Biochemist: Our target is a plasmid stabilization protein from Lactococcus, or possibly one domain of it. Its sequence is: MRGTDLEYRIEYDPSVLDKISDIRDYISNVLLNPTTADKRVKNIFDDIEKIKYMPEGYPSADEKIGKRLSQKFDTRFTLIVSKKYMVFFFIDNQRIVVSHLLPTSTNYFDLFI
The binder is a nanobody of 124 residues, numbered straight along the chain, and the starting sequence is: QVQLQESGGGLVQTGGSLRLSCKASGRTFSELVMAWSRQAPGKQREFVASINEDGDRTYYSGSVKGRFTVSRDNAKETVYLQMNDLKPEDSAVYYCAAFYILEGDDDFVISAYWGRGTQVTVSS

Modelled complex:
């Protein structure tokens, strides 16, 4: 009865939303480019939404890092926005909980936060 | 590629003024967002002020707003930082920065360039 037919919903840890807000504020205010900031934020959210389509198909972050990020849940990861960010998430029934958003090394010129 | 050269740092008494300059070369200056940051000993680098490509928009950190003014002269390819009512807390190495936004297919890249810095020391 449960399974692949169930629709997932995405929930964000507050720290992730704070990080996204910091990215927006830096590009909009420090770099004086509010349109560019809006485009980046939209691309972040749009790419995270794609996790819904096959969330169990993403690789283990715990194996990549060599330790568990959660006592209860298996943490998975993906790269978003042309590999500029790494997103960590876990699956709890119909919830996909986005727990971390971190810049990648290829993004260090774009993001100074 | 952008090359940045700061000047105008020095020693000044509390309440005094200084004007920093930063000459840019190597790319069309009117396409660059220009900024100032600073770093005091034992502290992280912090944002000070920025000014957009044509000079009609500026942004300031809360610690300097009302005391510092950023401006630019595109014909001279130079950005300025006028620092008034200086305090000992303003003592730092001041860095000029330039940002260039490159449009991509589905995204964009921001290229950042930094100067070598100029020392500002505010005595009590």
């Amino acid at each position: 009865m449960r399974g692949t037919d169930l629709e997932y919903r995405i929930e964000y840890d507050p720290s992730v939303l704070d990080k996204i807000s910091d990215i927006r504020d830096y590009i909009s205010n420090v770099l004086l480019n509010p349109t560019t900031a809006d485009k980046r934020v939209k691309n972040i959210f749009d790419d995270i939404e794609k996790i819904k389509y096959m969330p169990e198909g993403y690789p283990s972050a715990d194996e990549k890092i060599g330790k568990r990020l959660s006592q209860k849940f298996d943490t998975r990861f993906t790269l978003i926005v042309s590999k500029k960010y790494m997103v960590f998430f876990f699956i709890d029934n119909q919830r996909i909980v986005v727990s971390h958003l971190l810049p990648t090394s290829t993004n260090y010129f774009d993001l100074f936060i | 590629q952008v090359q940045l050269q700061e000047s105008g740092g020095g020693l000044v008494q509390t309440g005094g003024s200084l004007r920093l300059s930063c000459k840019a070369s190597g790319r069309t200056f009117s396409e660059l967002v220009m900024a100032w940051s600073r770093q005091a000993p034992g502290k992280q680098r912090e944002f000070v002020a920025s000014i957009n490509e044509d000079g009609d928009r500026t942004y300031y950190s809360g610690s300097v707003k009302g005391r510092f003014t950023v401006s630019r002269d595109n014909a001279k390819e130079t950005v300025y930082l006028q620092m008034n009512d200086l305090k000992p807390e303003d003592s730092a190495v001041y860095y000029c920065a330039a940002f260039y936004i490159l449009e991509g297919d589905d995204d964009f890249v921001i290229s950042a360039y930094w100067g070598r810095g100029t020392q500002v020391t505010v005595s009590s």
Where does it bind?

Structural biologist: Mostly on two helical stretches of the target and the loop between them. Y26, I27, N29, V30 and L31 lead into loop residues L32 and N33, followed by P34, T36, K39, R40 and N43. K84, S82, D110 and I113 lie around the edge. So the surface has a greasy part around V30 and L31, and a polar, positively charged part around K39 and R40. Every structure and every outcome we discuss comes from a prediction model; no assay has measured any of it. The starting design is our first reference.

Biochemist: Take the mutant S50F with Y59N, both in CDR2. What do the original residues do?

Structural biologist: The binder's S50 hydrogen-bonds to the backbone of the target's V30, and Y59 rests against N29 and V30. The predicted effect of the pair is strongly negative, and the model finds no reliable placement for the mutant. Phenylalanine is bulky and cannot replace serine's hydrogen bond, which may be part of the problem. The share owed to Y59N is unknown.

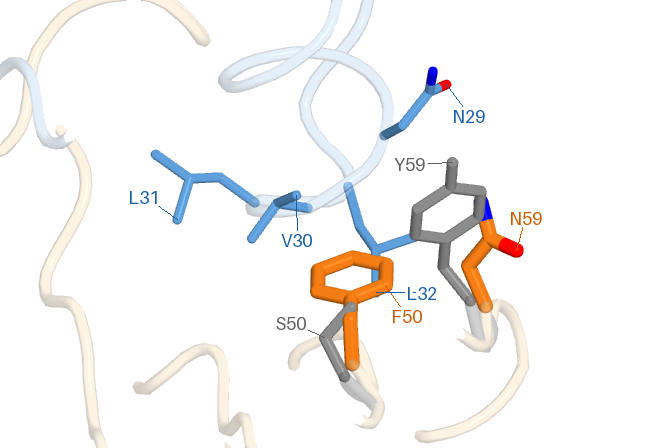
S50F and Y59N laid onto the reference's pose, near target residues N29, V30, L31 and L32, with the old side chains gray, the new ones orange and the target blue. The close-ups each come from a single predicted structure, whose polar contacts are dashed; the description keeps to bonds found in a majority of the models.

Biochemist: Next, F99G and D106S in CDR3. F99 sits against the target's L31 and F112, and D106 makes a hydrogen bond through its own backbone to N43. What happens?

Structural biologist: Predicted affinity is far lower, with no dependable pose to inspect. Glycine has no side chain to cover L31 and F112, so lost hydrophobic contact is a plausible cause. D106S changes at the same time, so the blame can't be assigned.

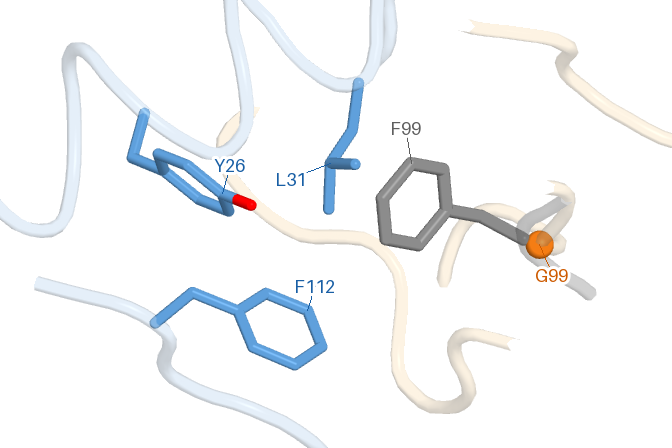
F99G laid onto the reference's pose, near target residues Y26, L31 and F112.

Biochemist: What about S50G with R57K? R57 has only marginal contact with the target's L32 and P34.

Structural biologist: And S50 is the residue bonded to V30's backbone. Computed binding goes down sharply, and the mutant's position is left unresolved. R57K keeps the positive charge, whereas S50G removes the hydroxyl, so the lost hydrogen bond is the likelier culprit, though the pair doesn't prove it.

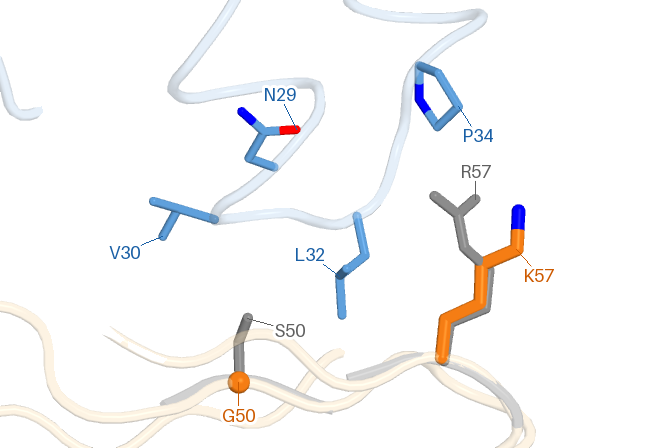
S50G and R57K laid onto the reference's pose, near target residues N29, V30, L32 and P34.

Biochemist: Now D107Y and F108K, neighbors in CDR3. What do they replace?

Structural biologist: D107 forms a salt bridge with the target's R40. F108 lies against I27, T36 and R40, and its backbone hydrogen-bonds to R40. For this mutant, the predicted effect is heavily negative, and the model gives no trustworthy view of the new contacts. The pair removes a negative charge and adds a positive one close to R40, so charge repulsion probably contributes.

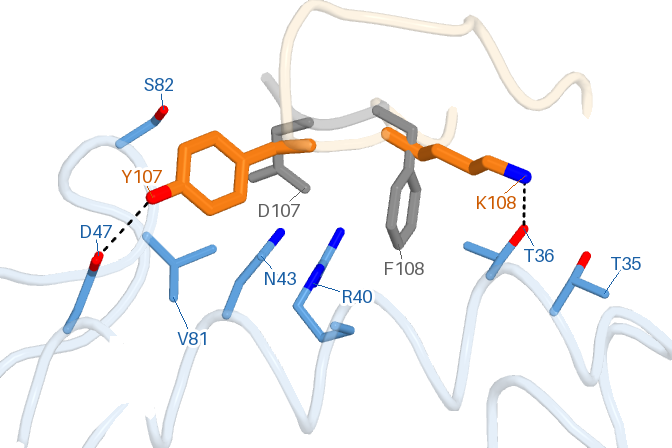
D107Y and F108K, near target residues T35, T36, R40, N43, D47, V81 and S82.

Biochemist: F108Y with I110V looks gentler. I110 sits against the target's L31, and F108 has the contacts you just described.

Structural biologist: Predicted affinity is lower, by a clear margin. Here the pose can be read. Y108 still touches I27, T36 and R40, and V110 still meets L31, but the backbone hydrogen bond from position 108 to R40 is gone. So are I101's contact with N33 and D106's backbone bond to N43. S50 bonds to the backbone of N29. The lost contacts probably outweigh that gain, but the two mutations can't be told apart.

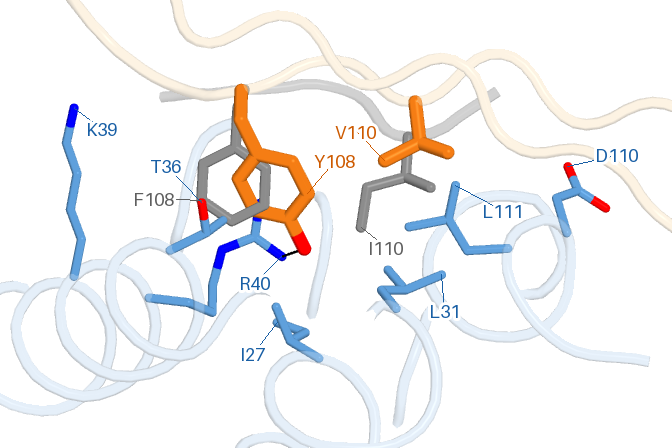
F108Y and I110V, near target residues I27, L31, T36, K39, R40, D110 and L111.

Biochemist: Try I101S and I110K. In the reference, I101 leans on the target's N33 and I110 on L31.

Structural biologist: Computed binding falls a long way, without a settled pose. Lysine places a charge where isoleucine met greasy L31, a poor match in polarity that may explain much of the drop. I101S could add to it.

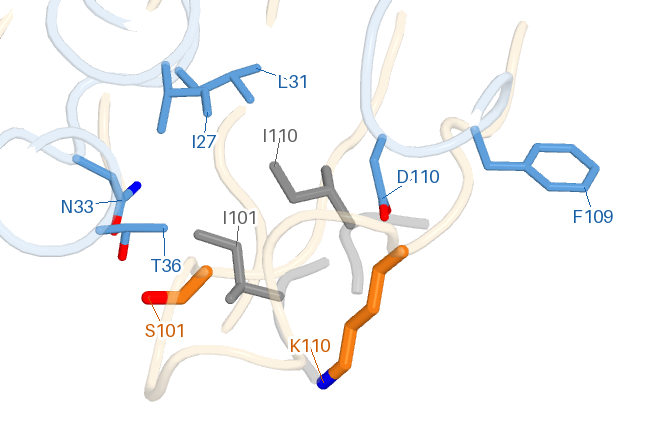
I101S and I110K laid onto the reference's pose, near target residues I27, L31, N33, T36, F109 and D110.

Biochemist: I51F and T58S are both in CDR2, and both original residues only graze the target's L32. Does this mutant matter?

Structural biologist: It does: the predicted effect is strongly negative, and the model can't place the mutant with confidence. T58S is a small change, so the extra bulk of phenylalanine at 51 is the more likely source. The slight contacts in the reference don't explain so large a drop.

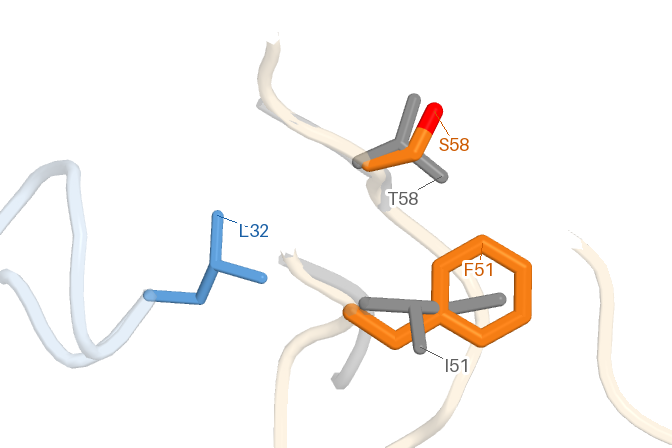
I51F and T58S laid onto the reference's pose, near target residue L32.

Biochemist: And F99Y with I101N? F99 covers L31 and F112 on the target, while I101 touches N33.

Structural biologist: Predicted affinity is lower, plainly so, though the fall is not among the steepest. No firm pose comes with it. Both mutations add polarity to hydrophobic side chains, which may suit the L31 side of the site less well. Which one matters more is open.

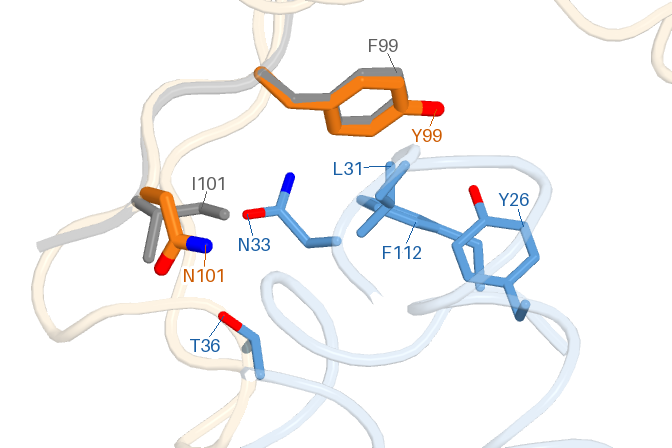
F99Y and I101N laid onto the reference's pose, near target residues Y26, L31, N33, T36 and F112.

Biochemist: Consider S50A together with D106S. That touches the S50 bond to V30's backbone and D106's backbone bond to N43.

Structural biologist: Computed binding is far down, and the pose is too uncertain to use. Alanine is close to serine in size but has no hydroxyl, which fits the idea that the hydrogen bond at 50 counts. D106S may share the blame.

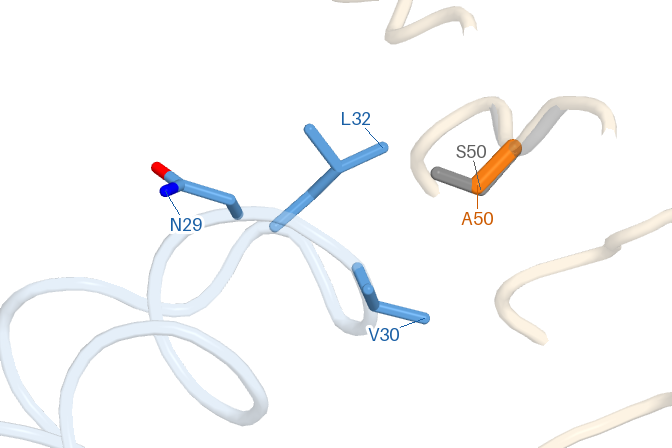
S50A laid onto the reference's pose, near target residues N29, V30 and L32.

Biochemist: I51F with Y59D, then. I51 brushes L32, and Y59 rests on the target's N29 and V30.

Structural biologist: The predicted effect is severely negative, with no believable arrangement of the mutant. Aspartate would bring a negative charge beside hydrophobic V30, a likely mismatch, but the larger ring at 51 could be equally responsible.

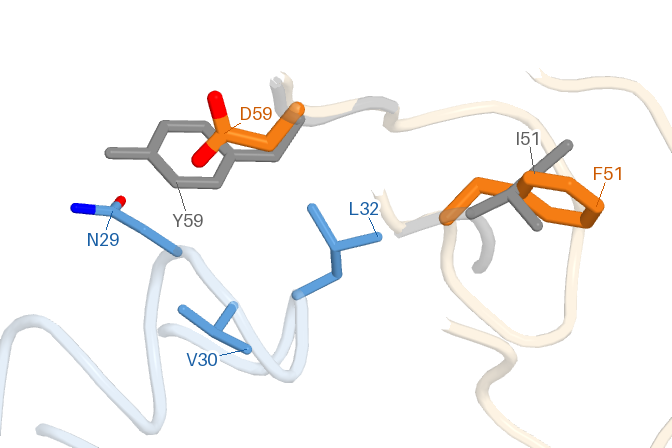
I51F and Y59D laid onto the reference's pose, near target residues N29, V30 and L32.

Biochemist: How about D107H and I110W? D107 pairs with the target's R40, and I110 sits on L31.

Structural biologist: Predicted affinity drops far below the reference, and the model isn't sure where the mutant sits. Histidine gives up aspartate's full negative charge, so losing the attraction to R40 is one probable reason. Tryptophan is also much larger than isoleucine, and the pair leaves the two effects mixed.

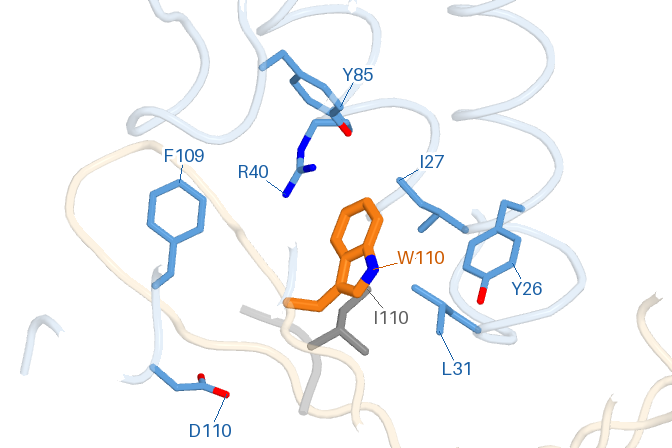
I110W, near target residues Y26, I27, L31, R40, Y85, F109 and D110.

Biochemist: Next is T58F with F108Q. T58 makes only slight contact with L32. F108 touches I27, T36 and R40 and has its backbone bond to R40.

Structural biologist: The predicted effect is positive, so this mutant becomes the reference, and both mutations carry forward. F58 still only skims L32. Q108 sits against T36 and K39, keeps the backbone bond to R40 and adds another hydrogen bond to R40. E103 now touches K39, while D107 loses its salt bridge with R40. Glutamine's polar side chain probably suits these polar neighbors, but T58F came along too, so the credit isn't proven.

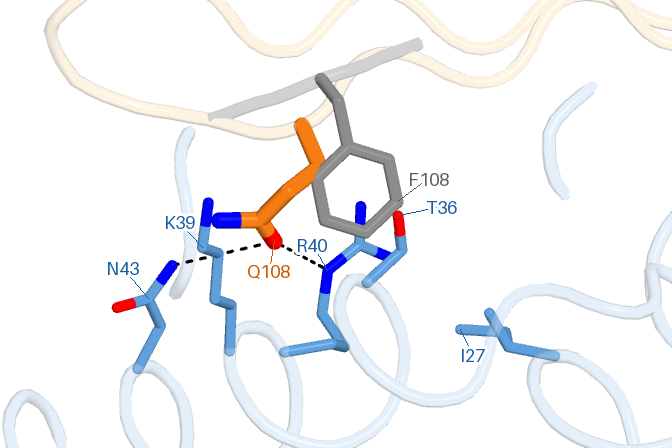
F108Q, near target residues I27, T36, K39, R40 and N43.

Biochemist: Against that new reference, N52S and D107P. What do those two residues do now?

Structural biologist: N52 rests on the target's L32. D107 hydrogen-bonds to S82 and forms a salt bridge with K84. Computed binding goes down steeply, and the mutant has no well-defined pose. Proline can't supply aspartate's negative charge to K84, which is a reasonable explanation, with N52S as a possible second cause.

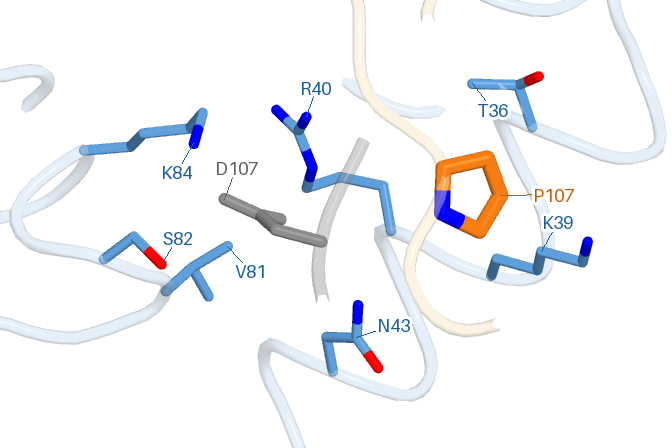
D107P laid onto the reference's pose, near target residues T36, K39, R40, N43, V81, S82 and K84.

Biochemist: N52Y and Y59F come next. N52 contacts L32, and Y59 contacts N29 and V30.

Structural biologist: Predicted affinity is far lower, and the predicted contacts are too unsure to interpret. Y59F keeps the ring and drops only a hydroxyl, so the much larger side chain at 52 may be the bigger disturbance. That is a guess from size alone.

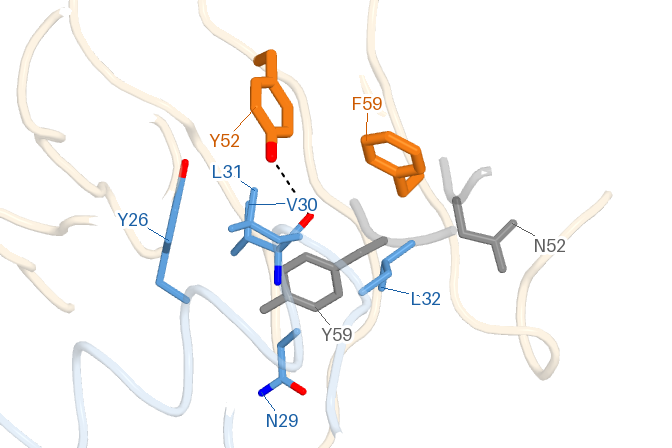
N52Y and Y59F, near target residues Y26, N29, V30, L31 and L32.

Biochemist: What about V33M in CDR1 with S50K? V33 sits on the target's L31, and S50 bonds to the backbone of V30.

Structural biologist: The predicted effect is strongly negative, and the pose can't be relied on. Lysine is long and charged where serine was small and neutral, next to hydrophobic V30, so S50K is a likely contributor. V33M stays hydrophobic, but its own effect is hidden.

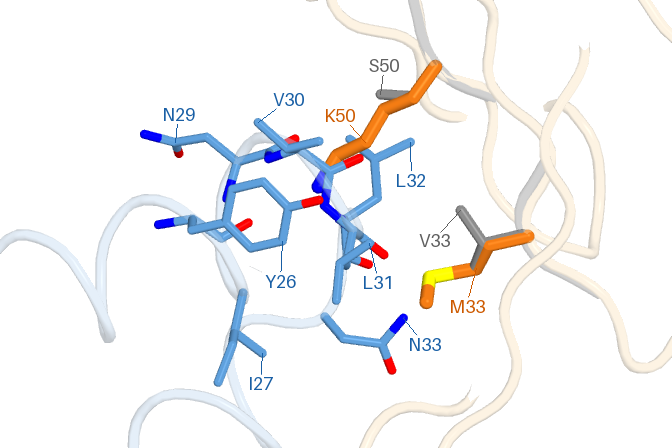
V33M and S50K laid onto the reference's pose, near target residues Y26, I27, N29, V30, L31, L32 and N33.

Biochemist: Now Y59G with E103S. Y59 rests against N29 and V30. E103 hydrogen-bonds to T36 and also contacts K39, with a salt bridge.

Structural biologist: Computed binding goes up, and both mutations join the reference. G59 has only faint contact with N29 and L32. S103 keeps a hydrogen bond to T36 and sits against it, but the salt bridge from 103 to K39 is gone. I101 gains contact with L31. The contacts lost look more substantial than those gained, so they don't clearly explain the improvement.

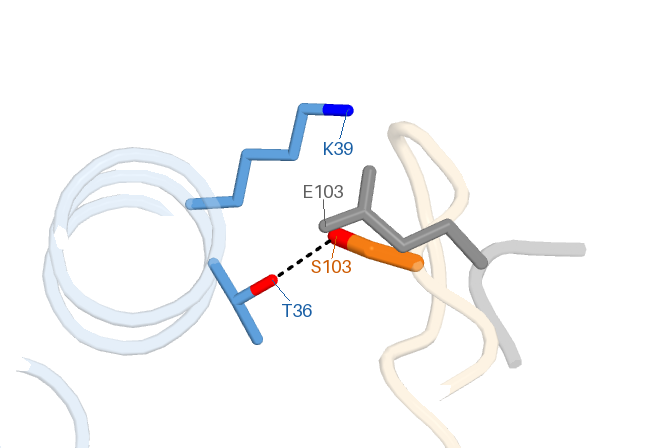
E103S, near target residues T36 and K39.

Biochemist: So which design is best overall, and how does it compare with the start?

Structural biologist: This last one, which carries T58F, Y59G, E103S and F108Q. Its predicted affinity is far higher than the starting design's, and the model is moderately confident in its interface. The final sequence is: QVQLQESGGGLVQTGGSLRLSCKASGRTFSELVMAWSRQAPGKQREFVASINEDGDRFGYSGSVKGRFTVSRDNAKETVYLQMNDLKPEDSAVYYCAAFYILSGDDDQVISAYWGRGTQVTVSS

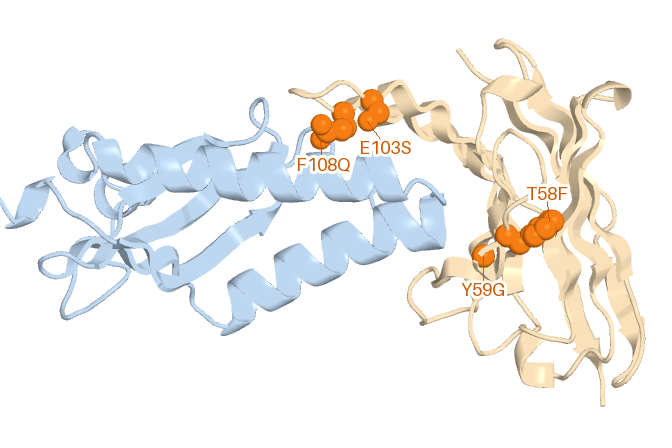
The whole final complex, with the target pale blue, the binder pale orange and the side chains that differ from the start shown as orange spheres.

Biochemist: What does this target want from a binder, then?

Structural biologist: The predictions favor a hydrophobic patch over I27, V30 and L31. In the final design V33, F47, F99, I101 and I110 provide it. Polar, charged or missing side chains at 99, 101 and 110 all came with losses, as did the oversized tryptophan at 110, and even valine there came with a drop.

Position 50 favors a small side chain that can hydrogen-bond to V30's backbone: phenylalanine, glycine, alanine and lysine all fared much worse, each with a partner mutation. N52 is best left alone, since both serine and tyrosine came with large losses. I51F also did badly in both of its pairings.

On the charged side, keep a negative charge at 107, which meets K84 in the final design; tyrosine, histidine and proline all came with steep drops. D105 also pairs with K39 there. At 108, a neutral polar side chain such as glutamine looks best, facing T36, K39 and R40, while lysine and tyrosine did worse.

Biochemist: And position 59?

Structural biologist: It doesn't seem to need its aromatic ring, since glycine appears in the best design. Asparagine, aspartate and phenylalanine failed there only alongside other risky mutations. Serine at 103 and phenylalanine at 58 are also acceptable in the predictions, but neither was tested alone, so their individual value remains uncertain.